# A nanobody against a reactive intermediate/imine deaminase

The target is a reactive intermediate/imine deaminase from Bacillota.

Target sequence: MSLKVLNTEKAPGAIGPYSQGIQAGNLIFTSGQLPLNPTTGELTSDIRSATKQSLENVKNILESAGSSMDKIVKTLIFLKDMNDFAEMNEVYGSYFPTNPPARSAVQVARLPKDAIIEIEAIALV

Starting nanobody, numbered sequentially along the chain: QVQLQESGGGLVQAGGSLRLSCAASGITISFYAMAWYRQTPGKQRERIAIILWGNIARYVDSVKGRFTISRDDAKNTMYLQMNSLIPEDTAVYYCNLEGEFLGPDDEFWGRGTQVTVSS

This is the structural model for those sequences.
């Protein structure tokens, strides 16, 4: 079994010592996705738009490996402010209309680039 | 204290070339992504090239194939080689760091370097 490094221009490039994603056998692990626009590098600060941008970044990493959002088995959601949970959850739910993945969501003291949300996923190929 | 200093701009005829430099002090650039931006009057600063961790370069379509981003970690300096310049490339060019721990308040914009391409 070999590791495959995932790298797509449709998601934000790695700005530190990490890969956008790793495929290990039948599993794909994404890095935590900040709500960065992959083309402009702009960081979204509205929670609904930020949740969408972070999930689109996850989606694009998965699709670069031939996977999809419906193959996600686990997500981790890091929030700057738990008061944003309800609005985040409305957008998040729209990506998983049936059989949503296992999930953890937590409030953190600070995220990279002072982002308001970060989402990572584990998916099947 | 982190400081970034752009240089190498100037006036050049269309079809010509320029090489911009971004010298860094107060930080070691080898552990960061770095990017070139440009700004024309009345428009927002736009990122045109980035050199990612692992020396992977990405470019916007308008400069792809004509511009090359690089860096020399021993000199703590990033470069932008600009070939086949066109008048639309006229702008003030800026460099900046891209780092996981750098928030909006940690941006280190200098005065930039003017590039003017005459037709």
């Amino acid at each position: 079994m070999s590791l495959k490094v995932l790298n797509t221009e449709k998601a934000p490039g790695a700005i530190g010592p990490y890969s956008q994603g790793i495929q290990a056998g039948n599993l794909i692990f994404t890095s935590g996705q900040l709500p960065l626009n992959p083309t402009t590098g702009e960081l979204t600060s509205d929670i609904r738009s930020a949740t969408k941008q972070s999930l689109e970044n996850v989606k694009n990493i998965l699709e670069s490996a031939g996977s999809s959002m419906d193959k996600i088995v686990k997500t981790l959601i890091f929030l700057k402010d738990m008061n944003d949970f309800a609005e985040m959850n409305e957008v998040y739910g729209s990506y998983f209309p049936t059989n949503p993945p296992a999930r953890s969501a937590v409030q953190v003291a600070r995220l990279p680039k002072d982002a308001i949300i970060e989402i990572e996923a584990i998916a099947l190929v | 204290q982190v400081q970034l200093q752009e240089s190498g701009g100037g006036l050049v005829q269309a079809g010509g070339s320029l090489r911009l430099s971004c010298a860094a002090s107060g930080i070691t650039i080898s552990f960061y992504a770095m990017a070139w931006y440009r700004q024309t009057p009345g428009k927002q600063r736009e990122r045109i090239a980035i050199i990612l961790w692992g020396n992977i370069a990405r470019y916007v379509d308008s400069v792809k194939g004509r511009f090359t981003i690089s860096r020399d970690d021993a000199k703590n300096t990033m470069y932008l080689q600009m070939n086949s310049l066109i008048p639309e490339d006229t702008a003030v060019y800026y460099c900046n760091l891209e780092g996981e721990f750098l928030g909006p308040d940690d941006e280190f914009w200098g005065r930039g370097t003017q590039v003017t391409v005459s037709s």

All structures and binding effects described here are computed predictions; none is a measurement.

## The loops facing target I15 and K113

The first mutant swaps L to Y at position 52 in the binder's CDR2, where the leucine rests against target G13. The swap is predicted to leave the binder's hold on the target tighter than that of the starting design. The tyrosine keeps G13 and also reaches target I15, while binder W53 gains contact with target A14 and binder R58 adds a hydrogen bond to the backbone of target E9. A broad ring probably covers this glycine-exposed stretch of backbone better than leucine does. Y52 is carried forward in the running best.

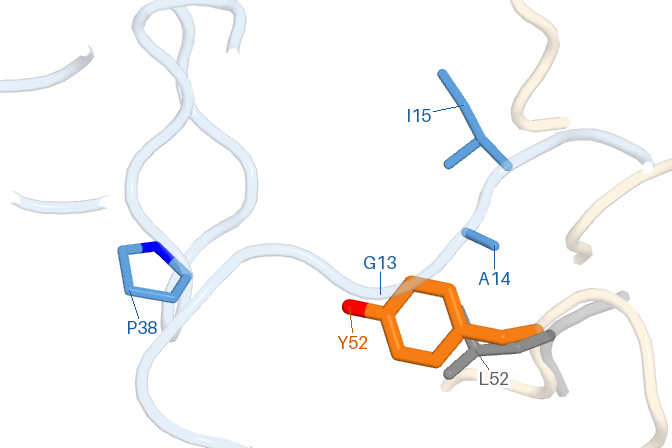
L to Y at position 52, with the old side chain in gray, the new one in orange and target G13, A14, I15 and P38 in blue. Only one of the repeated predictions is pictured each time, with dashes for its possible hydrogen bonds; only those that persist from model to model count as bonds in the text.

In CDR3, the next swap is E to R at position 100. The glutamate lies against target I15, G16 and Y18, and its backbone hydrogen-bonds to that of target K113. In the prediction, this mutant underperforms the running best by a wide margin. It has no reliable placement on the target, so its contacts cannot be read. Reversing the charge beside a target lysine is a plausible cause, though the glutamate's shape may matter too.

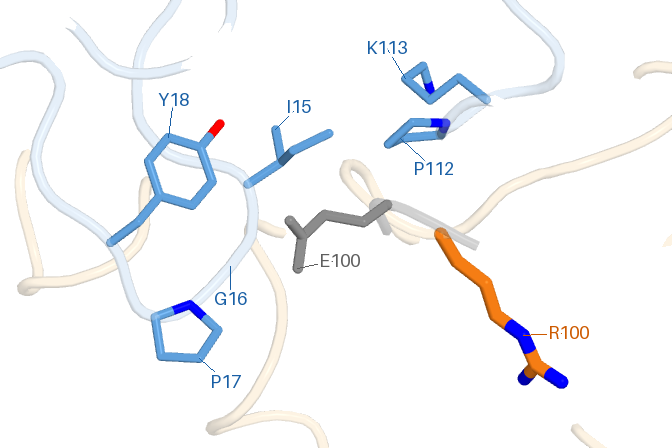
E to R at position 100, with the mutant overlaid on the earlier design's pose beside target I15, G16, Y18 and K113.

Further along CDR3 comes P to T at position 104, where the proline only grazes target K113 and D114. This change does not appreciably alter the binder's predicted affinity. Threonine stays in light contact with D114, binder E100 picks up target P112, and binder E98 loses its salt bridge to K113. The proline ring seems dispensable here, but with no gain from the swap, P104 stays.

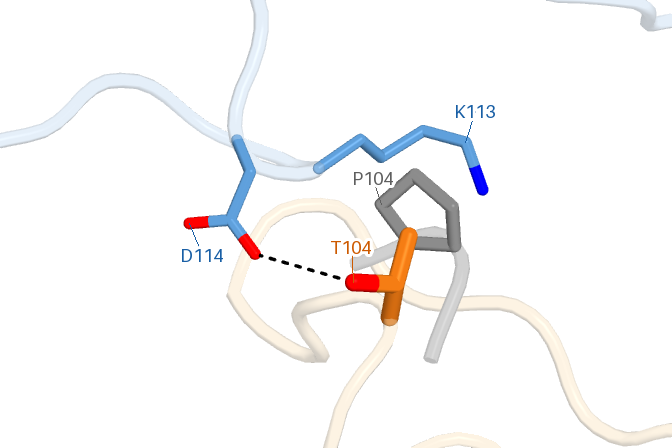
P to T at position 104, shown with target K113 and D114.

Its neighbor is swapped from G to N at position 103, another residue that just brushes target K113 and D114. The thing to know about this swap is that it leaves the modelled interaction much as it was. Asparagine makes no lasting contact with the target. The backbone hydrogen bond to K113 passes from binder E100 to F101, and framework R47 gains a bond to the backbone of target P38. The loop appears to absorb a modest side chain by shifting slightly. Glycine is kept.

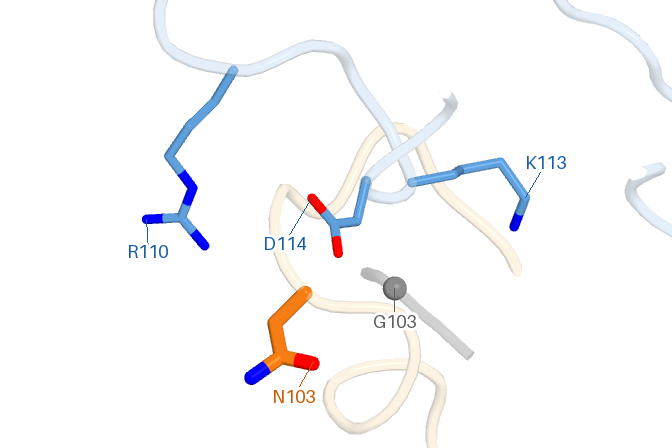
G to N at position 103, shown with target R110, K113 and D114.

## CDR2 and the target's N-terminal loop

Binder R58 hydrogen-bonds to the backbone of target T8, E9 and A11 and leans against E9. The swap here is R to I at position 58. In comparison to the running best, the mutant shows a large loss of predicted affinity. The model finds no dependable binding arrangement for it. Isoleucine is short and cannot donate a side-chain hydrogen bond, so it probably leaves this stretch of target backbone unanchored.

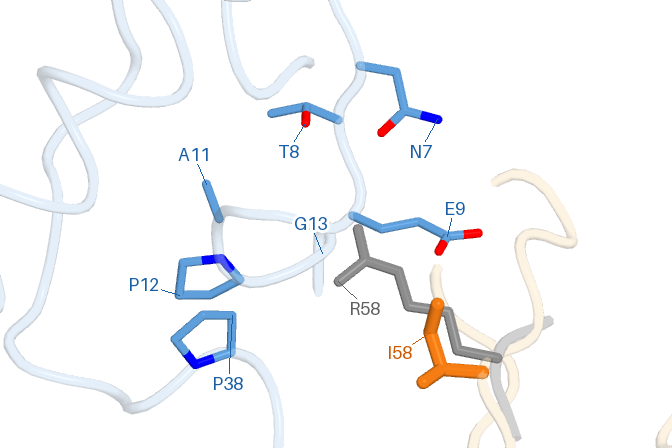
R to I at position 58, shown with target T8, E9, A11 and nearby residues.

The same arginine, with its bonds to target T8, E9 and A11, is next swapped from R to K at position 58. This leaves the predicted hold on the target looser than in the running best. Lysine gives up those partners and bonds to the backbone of target P38 instead, while binder R47 loses its bond to target T39. Positive charge alone is evidently insufficient. The likely requirement is arginine's flat guanidinium group, which can donate hydrogen bonds to several backbone carbonyls at once.

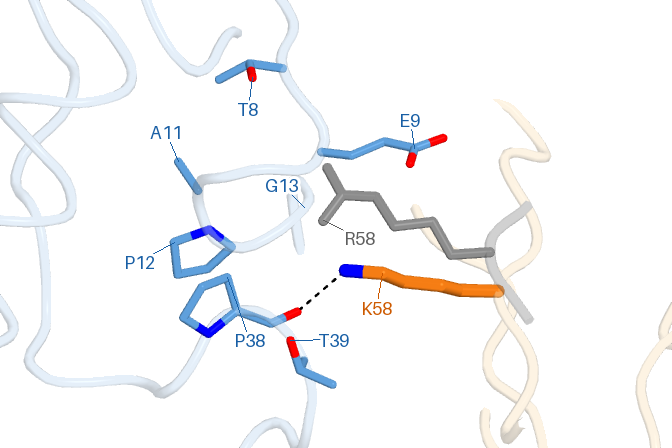
R to K at position 58, shown with target T8, E9, A11, P38 and T39.

Another CDR2 mutant swaps Y to E at position 52, where the ring covers target G13 and I15. It is computed to fall far behind the running best. No trustworthy pose emerges. Glutamate would remove the ring and place a charge against a largely nonpolar patch, probably paying to shed its water with little in return. The running best keeps both Y52 and R58.

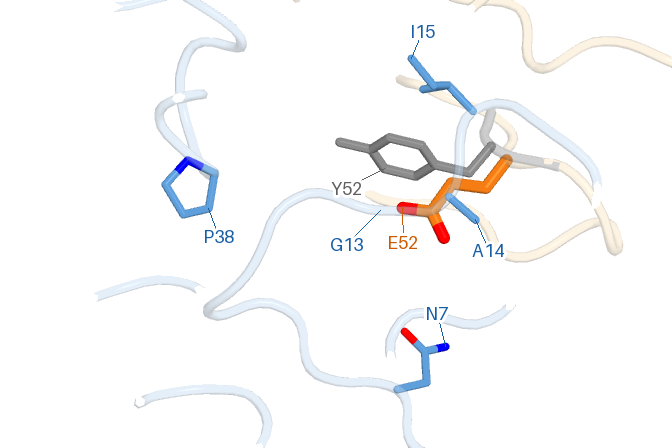
Y to E at position 52, shown with target G13, A14, I15 and nearby residues.

## CDR3 along target R110 to D114

Binder F101 makes only glancing contact with target R110, and the swap is F to D at position 101. The change increases the binder's predicted affinity. Aspartate touches R110 just as lightly, so the contacts do not explain the gain. An acid may suit the neighborhood of target R110 and K113, or the loop may benefit from losing a ring that had little to cover. D101 joins Y52 in the running best.

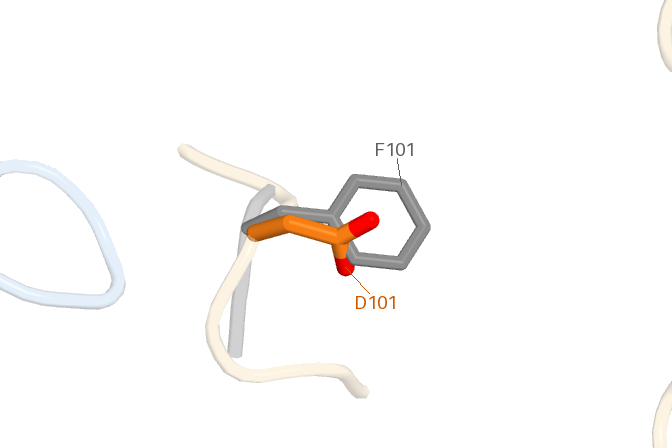
F to D at position 101, with no target residue near enough to be drawn.

Next is G to S at position 103, where glycine still skims target K113 and D114. The swap is expected to leave the interaction with the target essentially alone. Serine settles against D114, and binder P104 reaches target L43, but these additions bring no clear benefit. Like asparagine, serine seems small enough to be accommodated. Glycine remains.

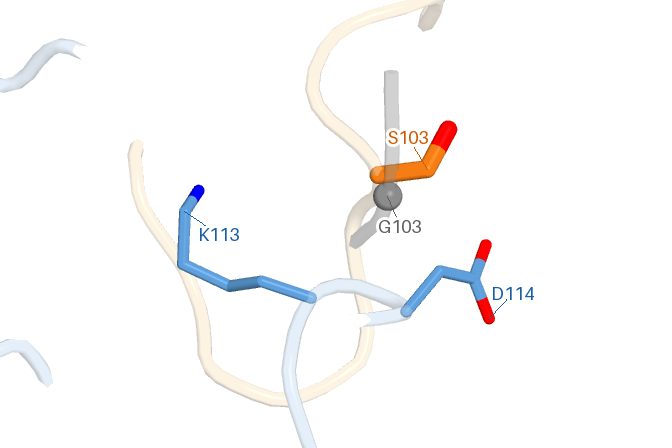
G to S at position 103, shown with target K113 and D114.

Binder E100 now touches target I15, Y18 and P112 and keeps its backbone bond to K113. It is swapped from E to P at position 100. Compared with the running best, the mutant shows a loss of predicted affinity. Proline retains I15, P112 and the backbone bond but loses Y18. The cost may come from the shorter reach, the stiffer backbone or the missing negative charge, the last of which would also fit the arginine result. E100 stays.

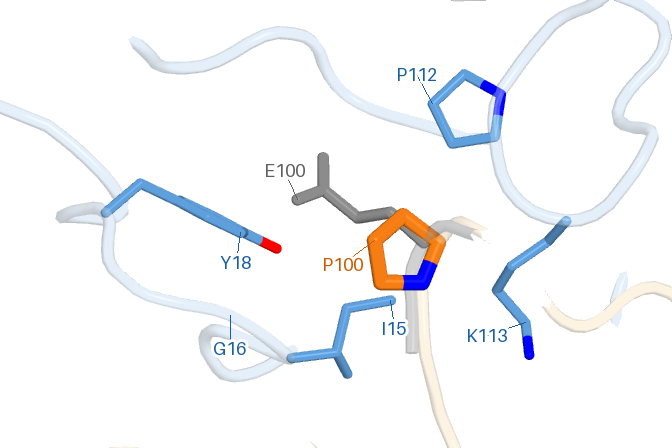
E to P at position 100, shown with target I15, Y18, P112 and K113.

The following swap is L to E at position 102, where the leucine makes slight contact with target K113. It leaves the modelled hold looser than in the running best. Yet the glutamate forms a salt bridge with K113, and binder D106 is no longer close to the like charge of target D114. Both look favorable, so the contacts do not account for the result. A surface salt bridge need not repay the cost of forming it, and L102 is retained.

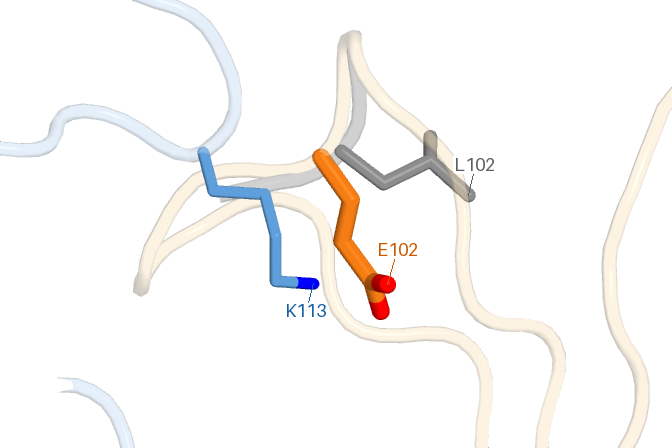
L to E at position 102, shown with target K113.

## Around target I15 and K113

In CDR1, binder A33 sits against target I15, and the swap is A to I at position 33. This mutant is predicted to outperform the running best. Isoleucine meets the same I15, probably filling the space beside it more fully than a methyl group can. CDR3 also adjusts: the backbone of binder D101 bonds to target R110, P104 meets target L43, and E107 forms a salt bridge with target K113. Binder Y52 loses contact with target A14, and E100 with target Y18. The benefit may therefore be partly indirect. I33 is carried forward with Y52 and D101.

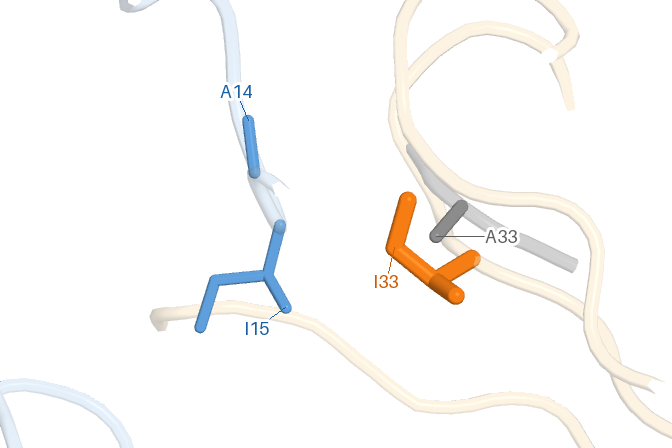
A to I at position 33, shown with target A14 and I15.

The next mutant swaps G to S at position 99, a CDR3 residue on the fringe of target K113. The change makes no real difference to predicted affinity. Serine's contact with K113 is equally faint, which suggests room for a small side chain but nothing for it to gain. G99 is kept.

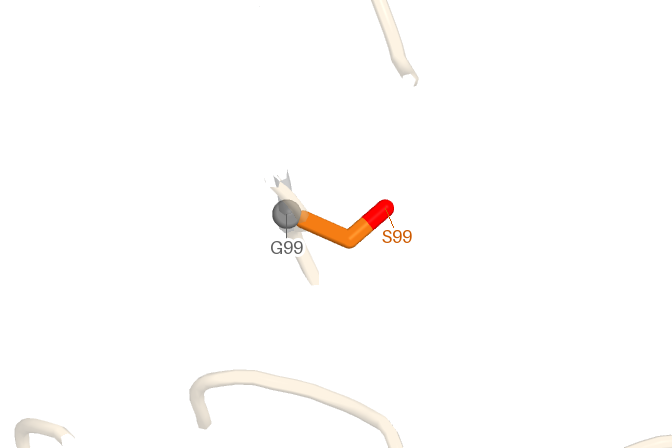
G to S at position 99, with no target residue within drawing range.

In CDR2, binder W53 lies across target A14, G16 and P17 and makes a backbone-to-backbone hydrogen bond with A14. The swap is W to R at position 53. It weakens the computed interaction with the target. Arginine keeps only the contact with G16, and binder Y52 loses target I15, although binder E100 gains G16. The rigid indole probably fits the flat glycine-proline surface, and steadies its neighbor, in a way that a flexible charged chain cannot. W53 stays.

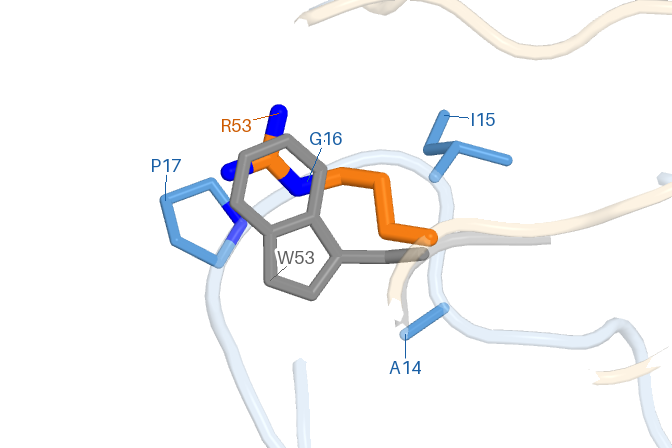
W to R at position 53, shown with target A14, I15, G16 and P17.

Back in CDR3, the swap is G to W at position 103, where glycine lightly touches target K113 and D114. Relative to the running best, the mutant shows a steep loss of predicted affinity. Tryptophan reaches target R110, and binder R58 gains a bond to target N7. However, binder E100 loses its backbone bond to K113, D101 its bond to R110, and P104 its contact with target L43. Since serine and asparagine are tolerated, the likely problem is bulk that displaces the loop. The swap is dropped.

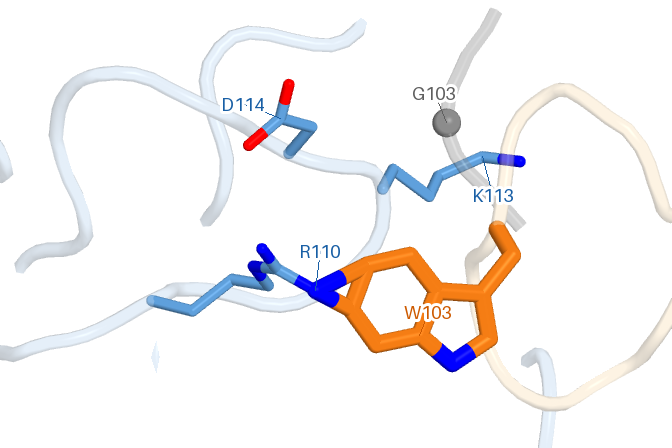
G to W at position 103, shown with target R110, K113 and D114.

Then comes G to Y at position 99, where glycine again has only marginal contact with target K113. The predicted hold becomes much looser than in the running best. Tyrosine finds no stable partner on the target. As in the previous mutant, binder R58 gains target N7 while E100, D101 and P104 lose their links to target K113, R110 and L43. With serine accepted here, size again looks responsible, and glycine is retained.

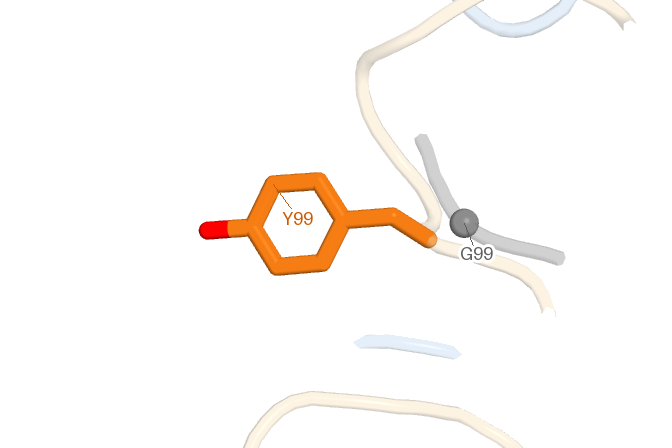
G to Y at position 99, with no target residue close enough to appear.

Binder E100, which touches target I15 and bonds to the backbone of K113, is swapped from E to I at position 100. The mutant is predicted to underperform the running best badly. Isoleucine keeps both contacts and adds target P112, but binder P104 loses target L43 and E107 loses its salt bridge to K113. Arginine, proline and isoleucine all fare worse, which suggests that glutamate's charge or unbranched shape helps position CDR3, even without a salt bridge of its own. E100 is kept.

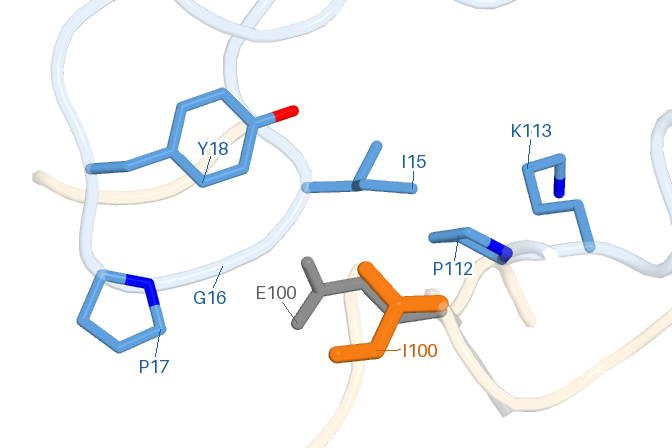
E to I at position 100, shown with target I15, Y18, P112 and K113.

In CDR2, the swap Y to F at position 52 removes the hydroxyl from the ring covering target G13 and I15. The change leaves predicted affinity about the same. Phenylalanine keeps both contacts and adds target A14, while binder R47 loses its bond to the backbone of target P38. Set beside leucine and glutamate, this points to the aromatic ring as the useful feature. Y52 is retained.

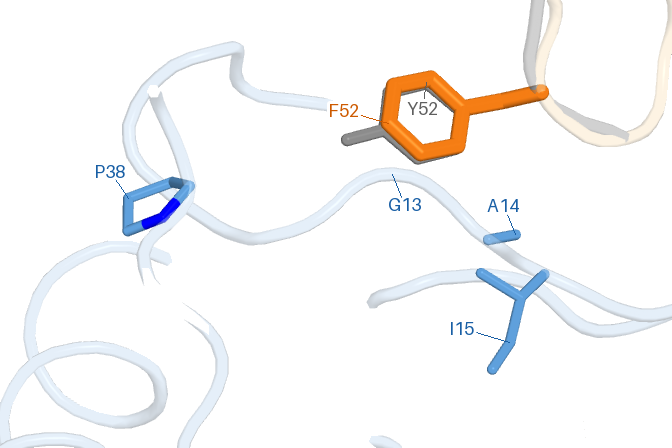
Y to F at position 52, shown with target G13, A14, I15 and P38.

## The whole interface

The best design overall carries three swaps: A to I at position 33, L to Y at position 52 and F to D at position 101. It is predicted to bind far better than the starting nanobody, and its interface is modelled with confidence.

Final sequence: QVQLQESGGGLVQAGGSLRLSCAASGITISFYIMAWYRQTPGKQRERIAIIYWGNIARYVDSVKGRFTISRDDAKNTMYLQMNSLIPEDTAVYYCNLEGEDLGPDDEFWGRGTQVTVSS

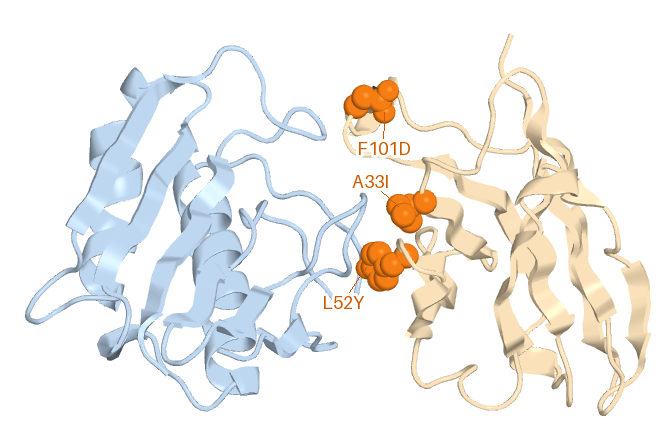
The final complex, with the target in pale blue, the binder in pale orange and the side chains that differ from the start as orange spheres.

This target presents a surface of loops, and the predictions favor covering its G13 to P17 stretch with nonpolar side chains: isoleucine at binder position 33, tyrosine or phenylalanine at 52, and tryptophan at 53. They favor arginine at 58 to grip the backbone of target T8, E9 and A11. Framework R47 also bonds to the backbone of target P38 and T39, though it is not varied here.

In CDR3, the predictions favor glutamate at 100 and aspartate at 101, near target K113 and R110. Binder E98 and E107, also untested, form salt bridges with K113. Positions 99 and 103 do best kept small, and 104 accepts proline or threonine.

The predictions argue against large rings at 99 or 103, glutamate at 52, arginine at 53, and replacing R58 or E100, even with lysine for the arginine. Nor do they reward acid everywhere in CDR3: glutamate at 102 gains a salt bridge and still lowers the expected affinity.